# Substitutions in a minibinder against ribonuclease P protein

The target was the ribonuclease P protein component from Gammaproteobacteria.

Target sequence: MTNNDYKYPKTARLLSSKQFKNVFDFSDKKIHQPHLMTFIKKNELKNARLGLAITKKKVPTAVARNNLKRLIREDFRICNKNLGNVDIVFIVKKPIKEISDNELKKQIKVIFNKIMSYKV

Starting binder sequence: DDEKFYELFLDLLELRQDKNINDMSKKEKKKYYKLMLAFIKEMIKEFRENGGDDEDDEEDLKEYKEMEKMVKEALKNL

Predicted complex (target, then binder):
Amino acid sequence: MTNNDYKYPKTARLLSSKQFKNVFDFSDKKIHQPHLMTFIKKNELKNARLGLAITKKKVPTAVARNNLKRLIREDFRICNKNLGNVDIVFIVKKPIKEISDNELKKQIKVIFNKIMSYKV
Amino acid sequence: DDEKFYELFLDLLELRQDKNINDMSKKEKKKYYKLMLAFIKEMIKEFRENGGDDEDDEEDLKEYKEMEKMVKEALKNL
Repeated sequence: MTNNDYKYPKTARLLSSKQFKNVFDFSDKKIHQPHLMTFIKKNELKNARLGLAITKKKVPTAVARNNLKRLIREDFRICNKNLGNVDIVFIVKKPIKEISDNELKKQIKVIFNKIMSYKV
Repeated sequence: DDEKFYELFLDLLELRQDKNINDMSKKEKKKYYKLMLAFIKEMIKEFRENGGDDEDDEEDLKEYKEMEKMVKEALKNL
């Protein structure tokens, strides 16, 4: 099945250095879950952009990091057109080794639902 | 230790929910950017160790290196 509208395009994949710094310096909104948080900043584009700040310190194995990136990118891809004109940075704030994939998916879904409800 | 600084950076970001860079003193900005720099260096290390052969990963690394440069310059100009 091919769904080009839900692809993770190159221009939405990583915020530029200026935009990463701007999101950290001036975020409009922070959304918290037990193990994940996001910073959201309005952008001047016609689309959302996604940055992922996932490190060995919070997610020690490469397999777990890649799985987390995949789960976040899937929900971003699905929600893309409904997210609005925002830059989004995901951060892992607590180690995730103690929680199930289902709990992780739940936290990601809550975050994206809250982003879609957020109107600038 | 990088792990200590990374956690302090995340704590700083959580605590400043209603405060931005314009509300910070010079001393607070210096601490903020030092912690941000440590965070960026960890992100660069992550890409180097776990990056794929994907062109997107190479562009991401380039952007993180530029962000490191920008934060170093911000520290210098405080």

All structures and binding effects described here were computed, not measured.

## 1. F9K, L10K, L15M and E63L

In the starting binder, Phe9 grazed target Phe24, Leu10 lay against target Ile91, and Leu15 made no lasting contact. Binder Glu63 touched target Ser16 and hydrogen-bonded to the Ser17 backbone.

Set against the parent sequence, this variant's predicted affinity came out about even, so it was not kept. Leu63 reached target Phe20, but Lys10 lost its contact and Lys9 sat near the like-charged target Lys58. Gains and losses may have cancelled.

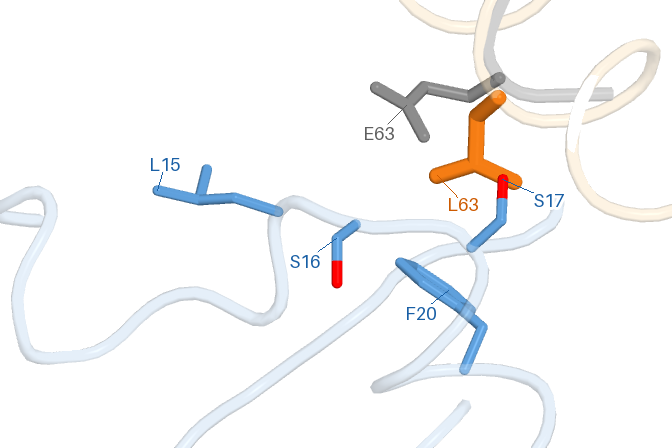
E63L near target Ser16, Ser17 and Phe20, with the old binder laid onto the new pose (old side chain gray, new orange, target residues blue). Dashes in these pictures mark polar contacts in a single prediction; the text counts only contacts that most of the models share.

## 2. F9L, L15M and Y64G

Binder Tyr64 rested on target Phe20 and hydrogen-bonded to the Leu52 backbone, while binder Phe9 and Leu15 contributed little contact.

The variant's predicted affinity for the target decreased, and it was dropped. No reliable bound arrangement emerged. Glycine removes the ring and tends to destabilize helices, making Y64G the likeliest cause, though it was not tested alone.

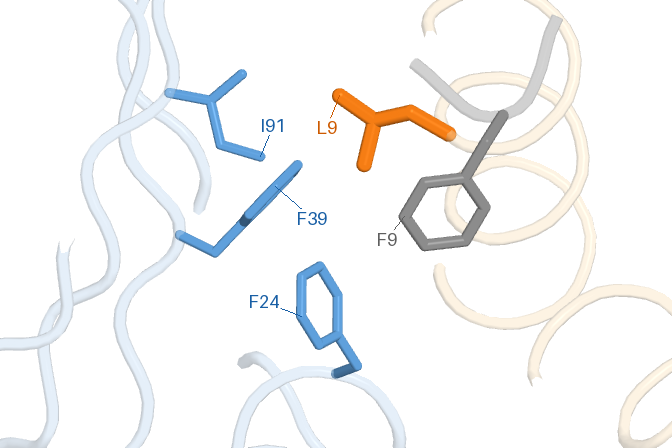
F9L beside target Phe24, Phe39 and Ile91.

## 3. E14S and N20M

Binder Glu14 touched target His32 and formed a salt bridge with Lys93. In the binder's first loop, Asn20 lay against target Phe26.

Judged against the parent sequence, the pair weakened predicted binding and was discarded. Its placement on the target was uncertain. Serine cannot form that salt bridge, but either substitution could have been responsible.

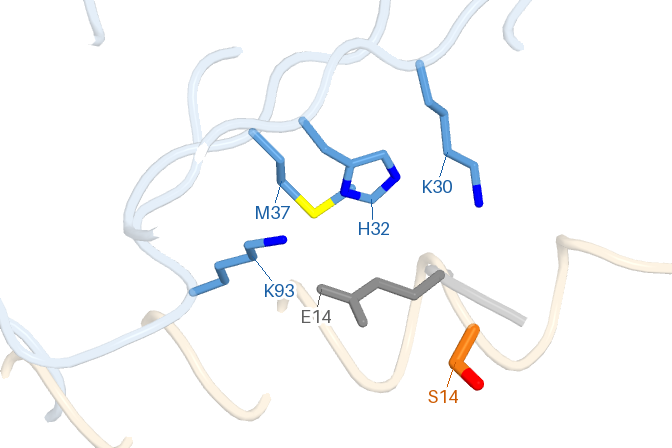
E14S near target His32 and Lys93, with the variant laid onto the earlier design's pose.

## 4. I21V and M36F

Binder Ile21 contacted target Asp25 and Phe26, and Met36, in the binder's second helix, touched target Phe24.

The variant came out ahead in predicted affinity and became the parent sequence. Val21 made a backbone-to-backbone hydrogen bond with target Asp25, and Phe36 covered target Lys21 as well as Phe24. A ring can pack against both another ring and a lysine's carbon chain, although the loop's new bond may have mattered as much.

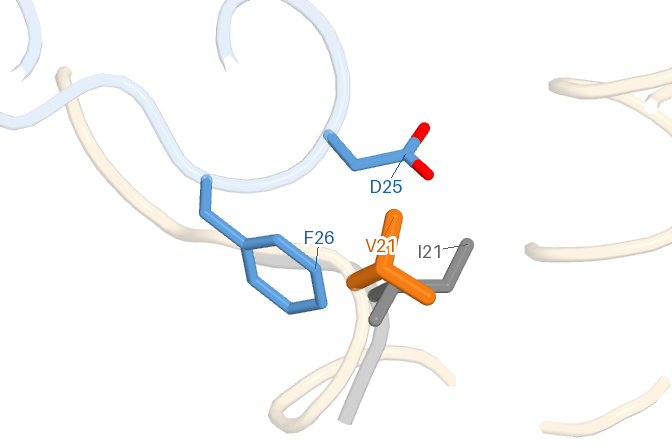
I21V beside target Asp25 and Phe26.

## 5. Y6E and D57S

Binder Tyr6 hydrogen-bonded to target Thr55 and leaned on Thr55 and Lys57. Binder Asp57 only brushed target Lys69.

Predicted affinity was roughly maintained, and the parent sequence stayed. Glu6 kept both the bond and the packing with target Thr55, suggesting that another polar side chain could stand in for tyrosine. Ser57 had no lasting contact.

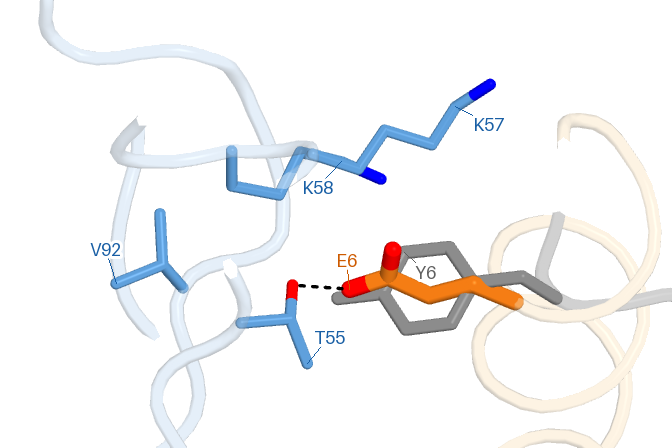
Y6E near target Thr55, Lys57 and Lys58.

## 6. M43F and M67L

Binder Met43 touched target Ala53, while Met67, in the binder's third helix, contacted target Ser17, Phe20 and Lys21.

Compared with the parent sequence, the pair improved predicted binding and was carried forward. Phe43 spread across target Ala53, Ile54 and Thr55, whereas Leu67 lost target Phe20. The ring's broader coverage is a plausible explanation, but neither substitution was isolated.

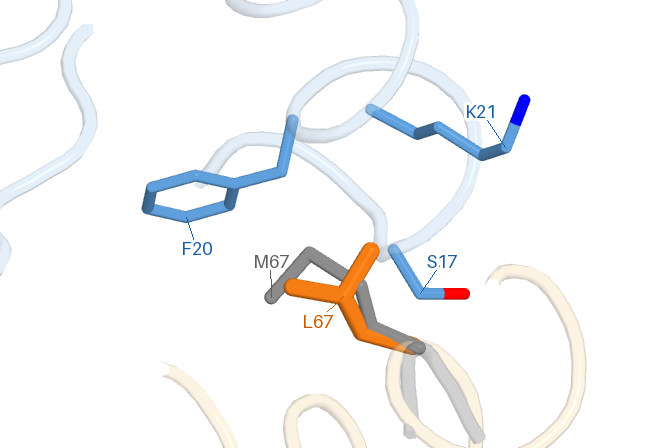
M67L beside target Ser17, Phe20 and Lys21.

## 7. Y32L and E46G

Binder Tyr32 hydrogen-bonded to target Asp25 and the backbone of Phe24 and Asp25. Binder Glu46 lay along target Thr55 and Lys56, bonding to the backbone of Lys56 and Lys57.

In predicted affinity, this variant fell far behind the parent sequence and was dropped. It had no dependable pose. Neither new residue can make those side-chain hydrogen bonds, so two anchors on the second helix may have gone at once.

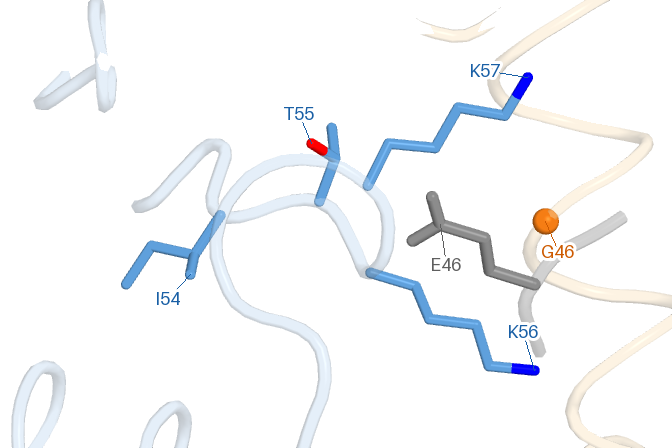
E46G near target Thr55, Lys56 and Lys57.

## 8. G52P, E63M and M70L

Gly52, in the binder's second loop, had no lasting contact. Binder Glu63 bonded to the backbone of target Ser17, and binder Met70 touched target Ser17 and Lys18.

Predicted affinity increased, and all three were kept. Met63 packed against target Ser17 and Phe20, while Leu70 retained the old contacts. Binder Asp53 and Asp60 gained salt bridges to target Arg65 and Lys69, respectively. Hydrophobic cover for Phe20 and a stiffer loop could both have helped.

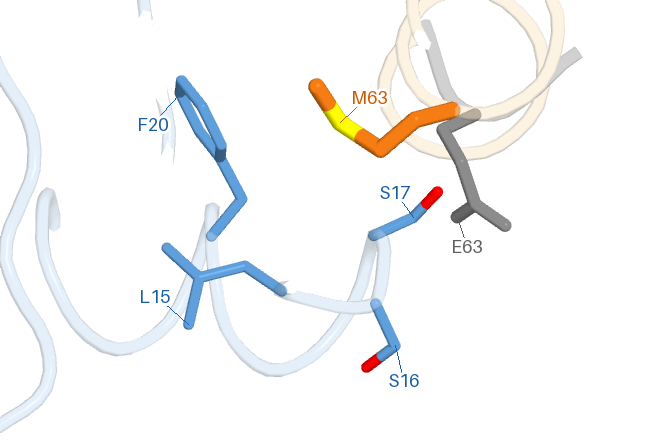
E63M beside target Ser16, Ser17 and Phe20.

## 9. Y6L

Binder Tyr6 now rested on target Thr55 and Lys58 and hydrogen-bonded to the Val92 backbone.

Judged against the parent sequence, Y6L diminished predicted binding, so tyrosine stayed. Leu6 held no steady contact. Since glutamate was tolerated in variant 5, the position appeared to need reach and a polar tip more than plain hydrophobicity.

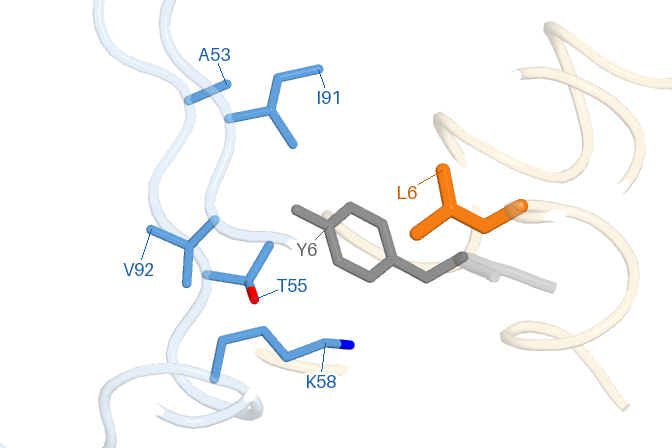
Y6L near target Thr55, Lys58 and Val92.

## 10. E42V

Glu42, in the binder's second helix, only skimmed target Lys57.

The variant's predicted affinity came out ahead of the parent sequence's, and E42V was adopted. Val42 itself just grazed target Thr55 and Lys57. Elsewhere, binder Leu13 gained target Met37, and binder Tyr6 switched its hydrogen bond from target Val92 to Thr55, but two salt bridges disappeared. These contacts did not clearly explain the gain.

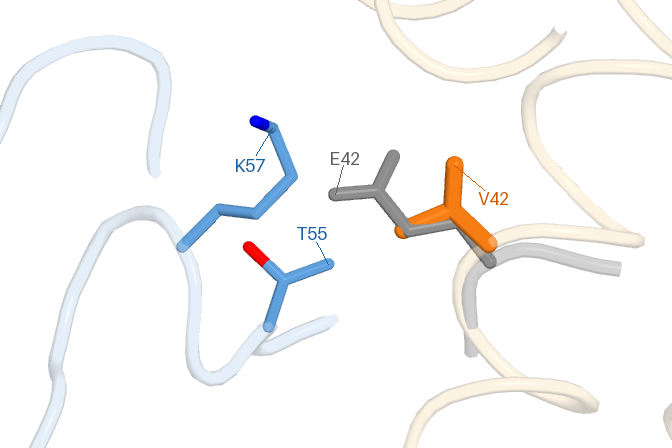
E42V beside target Thr55 and Lys57.

## 11. Y32W, E59R and E66N

Binder Tyr32 bonded to target Phe24 and Asp25, binder Glu59 paired with target Lys10 and Arg13, and binder Glu66 brushed target Ser17.

Modelled affinity was essentially maintained, and the variant was set aside. Trp32 kept a bond to target Asp25 and packed against Phe24, while Asn66 bonded to target Ser17. These may have offset the salt bridges lost by Arg59, which touched target Leu14 instead.

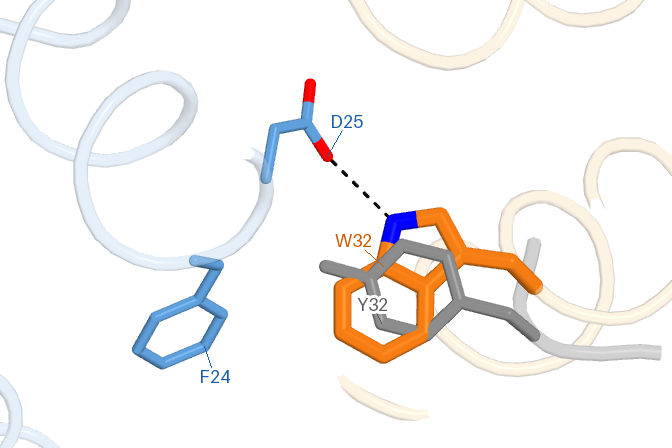
Y32W beside target Phe24 and Asp25.

## 12. N20Q, Y33V and E46D

Binder Asn20 touched target Phe26, binder Tyr33 bonded to target Asp25, and binder Glu46 held the backbone of target Lys56 and Lys57.

Relative to the parent sequence, the set made little difference to predicted binding and was not kept. Val33 lost contact, but Gln20 added bonds to the backbone of target Phe26 and Ser27. Asp46 still bonded to the backbone of target Lys56, so a shorter acid seemed to do much of glutamate's job.

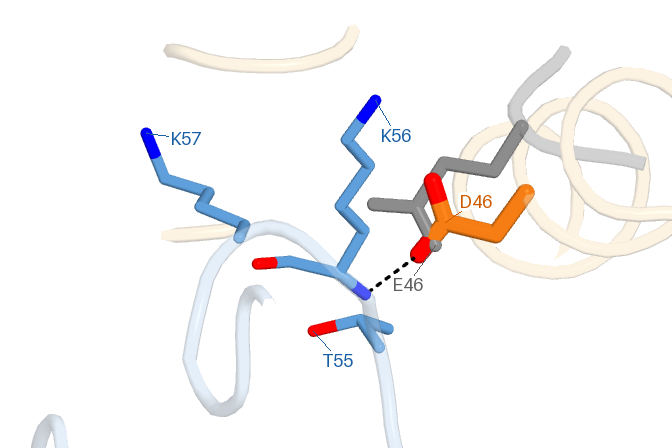
E46D near target Thr55, Lys56 and Lys57.

## 13. E66V and L67F

Binder Glu66 scarcely met target Ser17, while binder Leu67 sat against target Ser17 and Lys21 and bonded to Ser17 through its backbone.

The variant trailed the parent sequence in predicted affinity and was dropped. Val66 packed against target Ser17, and Phe67 added target Phe20 and Phe24 but lost the backbone bond. The bulky ring may have shifted the fit, as several contacts elsewhere changed too.

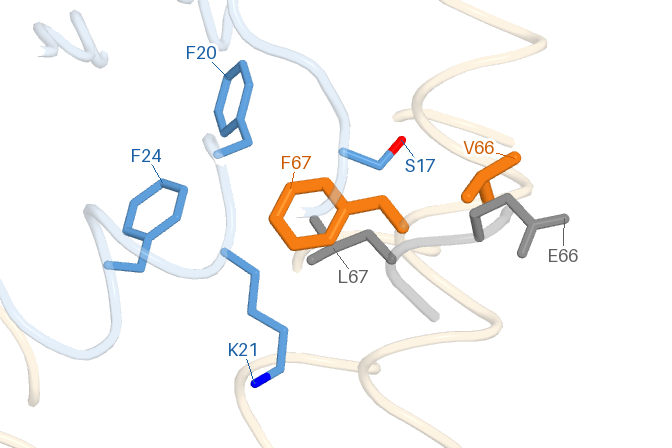
L67F and E66V near target Ser17, Phe20, Lys21 and Phe24.

## 14. N20T and D57E

Binder Asn20 lay against target Phe26, and binder Asp57 formed a salt bridge with target Lys69.

Predicted affinity held about level, leaving the parent sequence in place. Thr20 kept the same contact, while Glu57 only grazed target Arg65 and Lys69. That salt bridge therefore looked dispensable, or was offset by a new one between binder Glu3 and target Lys58.

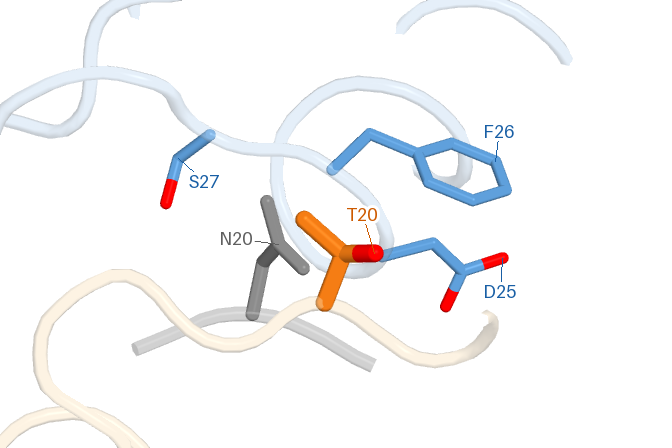
N20T beside target Asp25, Phe26 and Ser27.

## 15. E59H and L67F

Binder Glu59 formed salt bridges with target Lys10 and Arg13, and binder Leu67 contacted target Ser17 and Lys21.

Against the parent sequence, the pair reduced predicted binding and was discarded. His59 lost both bridges, and Phe67 again traded its backbone bond for wider packing. Variant 11 had lost the same bridges without a net penalty, which cast suspicion on L67F, the substitution shared with variant 13.

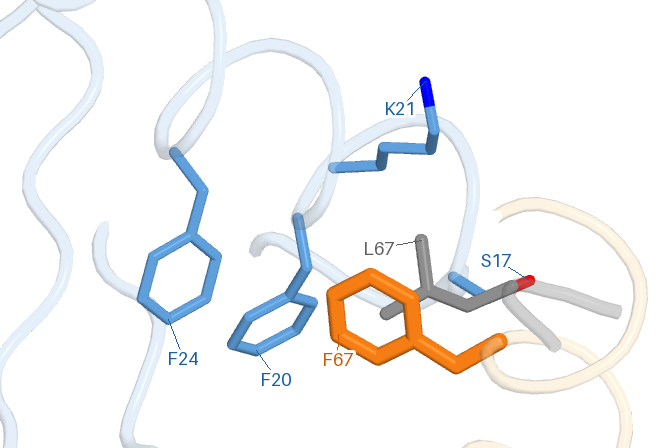
L67F near target Ser17, Phe20, Lys21 and Phe24.

## 16. L10P, E14L and E46S

Binder Leu10 lightly touched a target patch around Ile91. Binder Glu14 engaged target His32 and Lys93, and binder Glu46 bonded to the backbone of target Lys56 and Lys57.

Predicted affinity came out behind that of the parent sequence, which was retained. Pro10 had no steady contact, Leu14 and Ser46 lost the polar interactions, and binder Tyr6 let go of target Thr55 and Lys58. Proline may have distorted the first helix, compounding the loss of two acids.

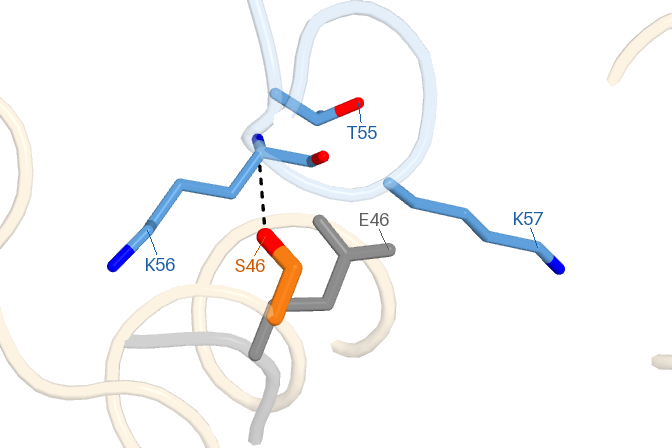
E46S near target Thr55, Lys56 and Lys57, with the old binder laid onto the new pose.

## 17. Q17G, N20T, D57E and V71I

The backbone of binder Gln17 bonded to target Lys30. Binder Asn20, Asp57 and Val71 contacted target Phe26, Lys69 and Lys21, respectively.

Predicted affinity rose, and all four were carried forward. Gly17 and Thr20 preserved the old contacts, Glu57 paired with target Arg65, and Ile71 had no lasting contact. Because N20T and D57E were neutral in variant 14, the gain probably required Q17G, V71I or both. Glycine might have relaxed the loop, but the contacts did not settle this.

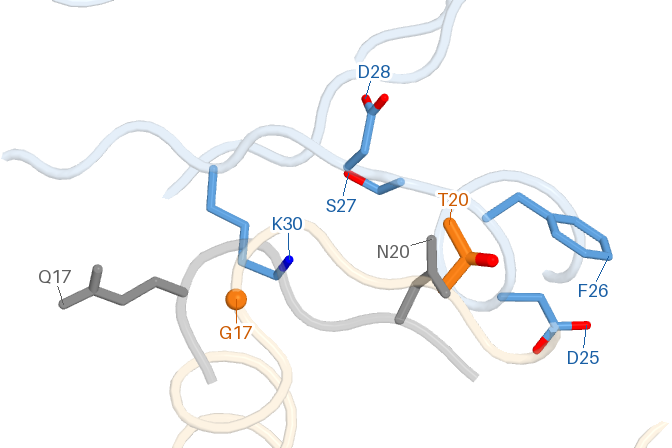
N20T and Q17G near target Phe26, Ser27 and Lys30.

## 18. F47Y, L61F and A74S

Binder Phe47 rested on target Lys56, binder Leu61 had no steady contact, and binder Ala74 skimmed target Lys21.

Judged against the parent sequence, the set left predicted binding about unchanged and was not adopted. Tyr47 kept the same packing, Phe61 still found no partner, and Ser74 bonded to target Lys21. That bond probably competed with water and added little.

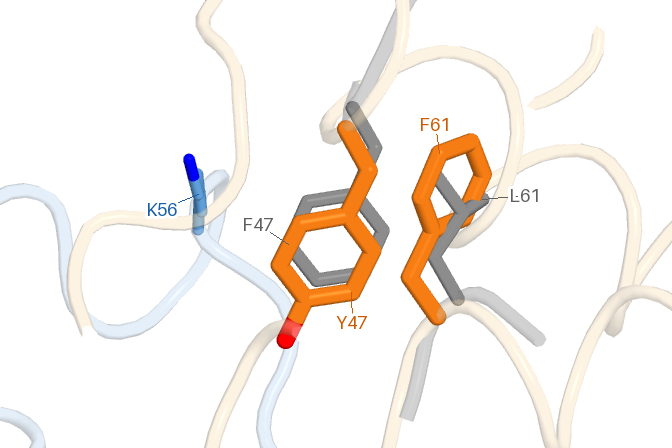
F47Y and L61F shown with target Lys56.

## 19. N50L

Asn50, at the end of the binder's second helix, made only glancing contact with target Lys56.

The variant came out about even with the parent sequence in predicted affinity and was not kept. Leu50 packed against target Lys56, but extra contact with a flexible lysine already covered by binder Glu46 and Phe47 apparently offered little.

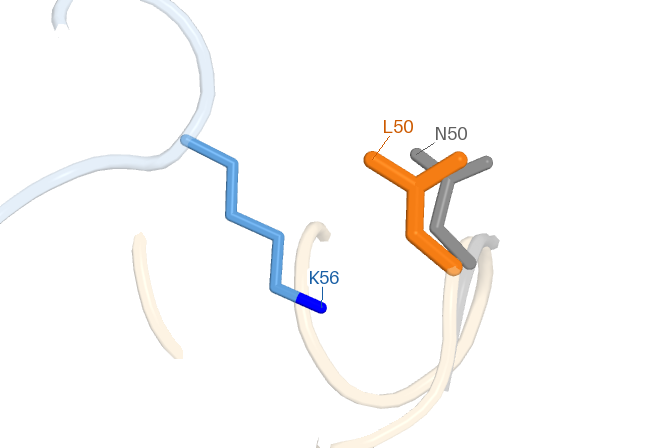
N50L beside target Lys56.

## The resulting binder and what the predictions favored

Variant 17 was the best overall, with far better predicted binding than the start. It carried Q17G, N20T, I21V, M36F, E42V, M43F, G52P, D57E, E63M, M67L, M70L and V71I.

Final binder sequence: DDEKFYELFLDLLELRGDKTVNDMSKKEKKKYYKLFLAFIKVFIKEFRENGPDDEDEEEDLKMYKELEKLIKEALKNL

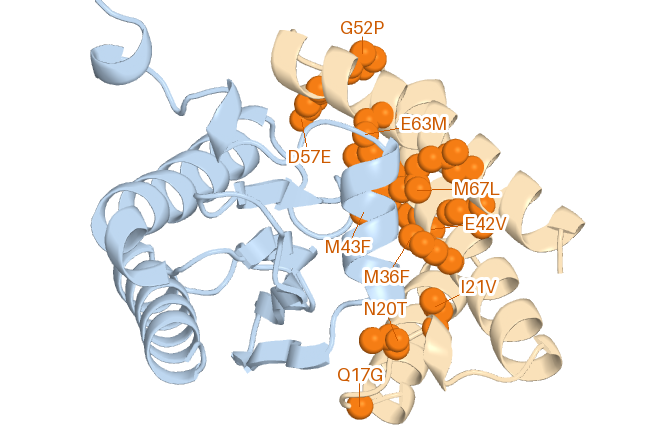
The final complex, with the target pale blue, the binder pale orange and side chains that differ from the start as orange spheres.

The predictions favored hydrophobic packing at the center: binder Phe9, Leu13, Phe36 and Phe39 around target Phe24, binder Phe43 across target Ala53 to Thr55, and binder Met63 on target Phe20. They also preferred valine to glutamate at binder position 42.

Around that center, they favored hydrogen-bonding side chains on the binder: a long, polar-tipped residue at 6, tyrosine or tryptophan at 32 for target Asp25, an acid at 46 for the target backbone at Lys56, and probably glutamate at 14 for target His32. Binder acids at 53, 56, 57 and 60 complemented target Arg65, Lys69 and Arg73.

They disfavored leucine at binder position 6. Less certainly, because these came with other substitutions, they also disfavored phenylalanine at 67, removing the acid at 14 or 46, and putting glycine or proline into the binder's contacting helices.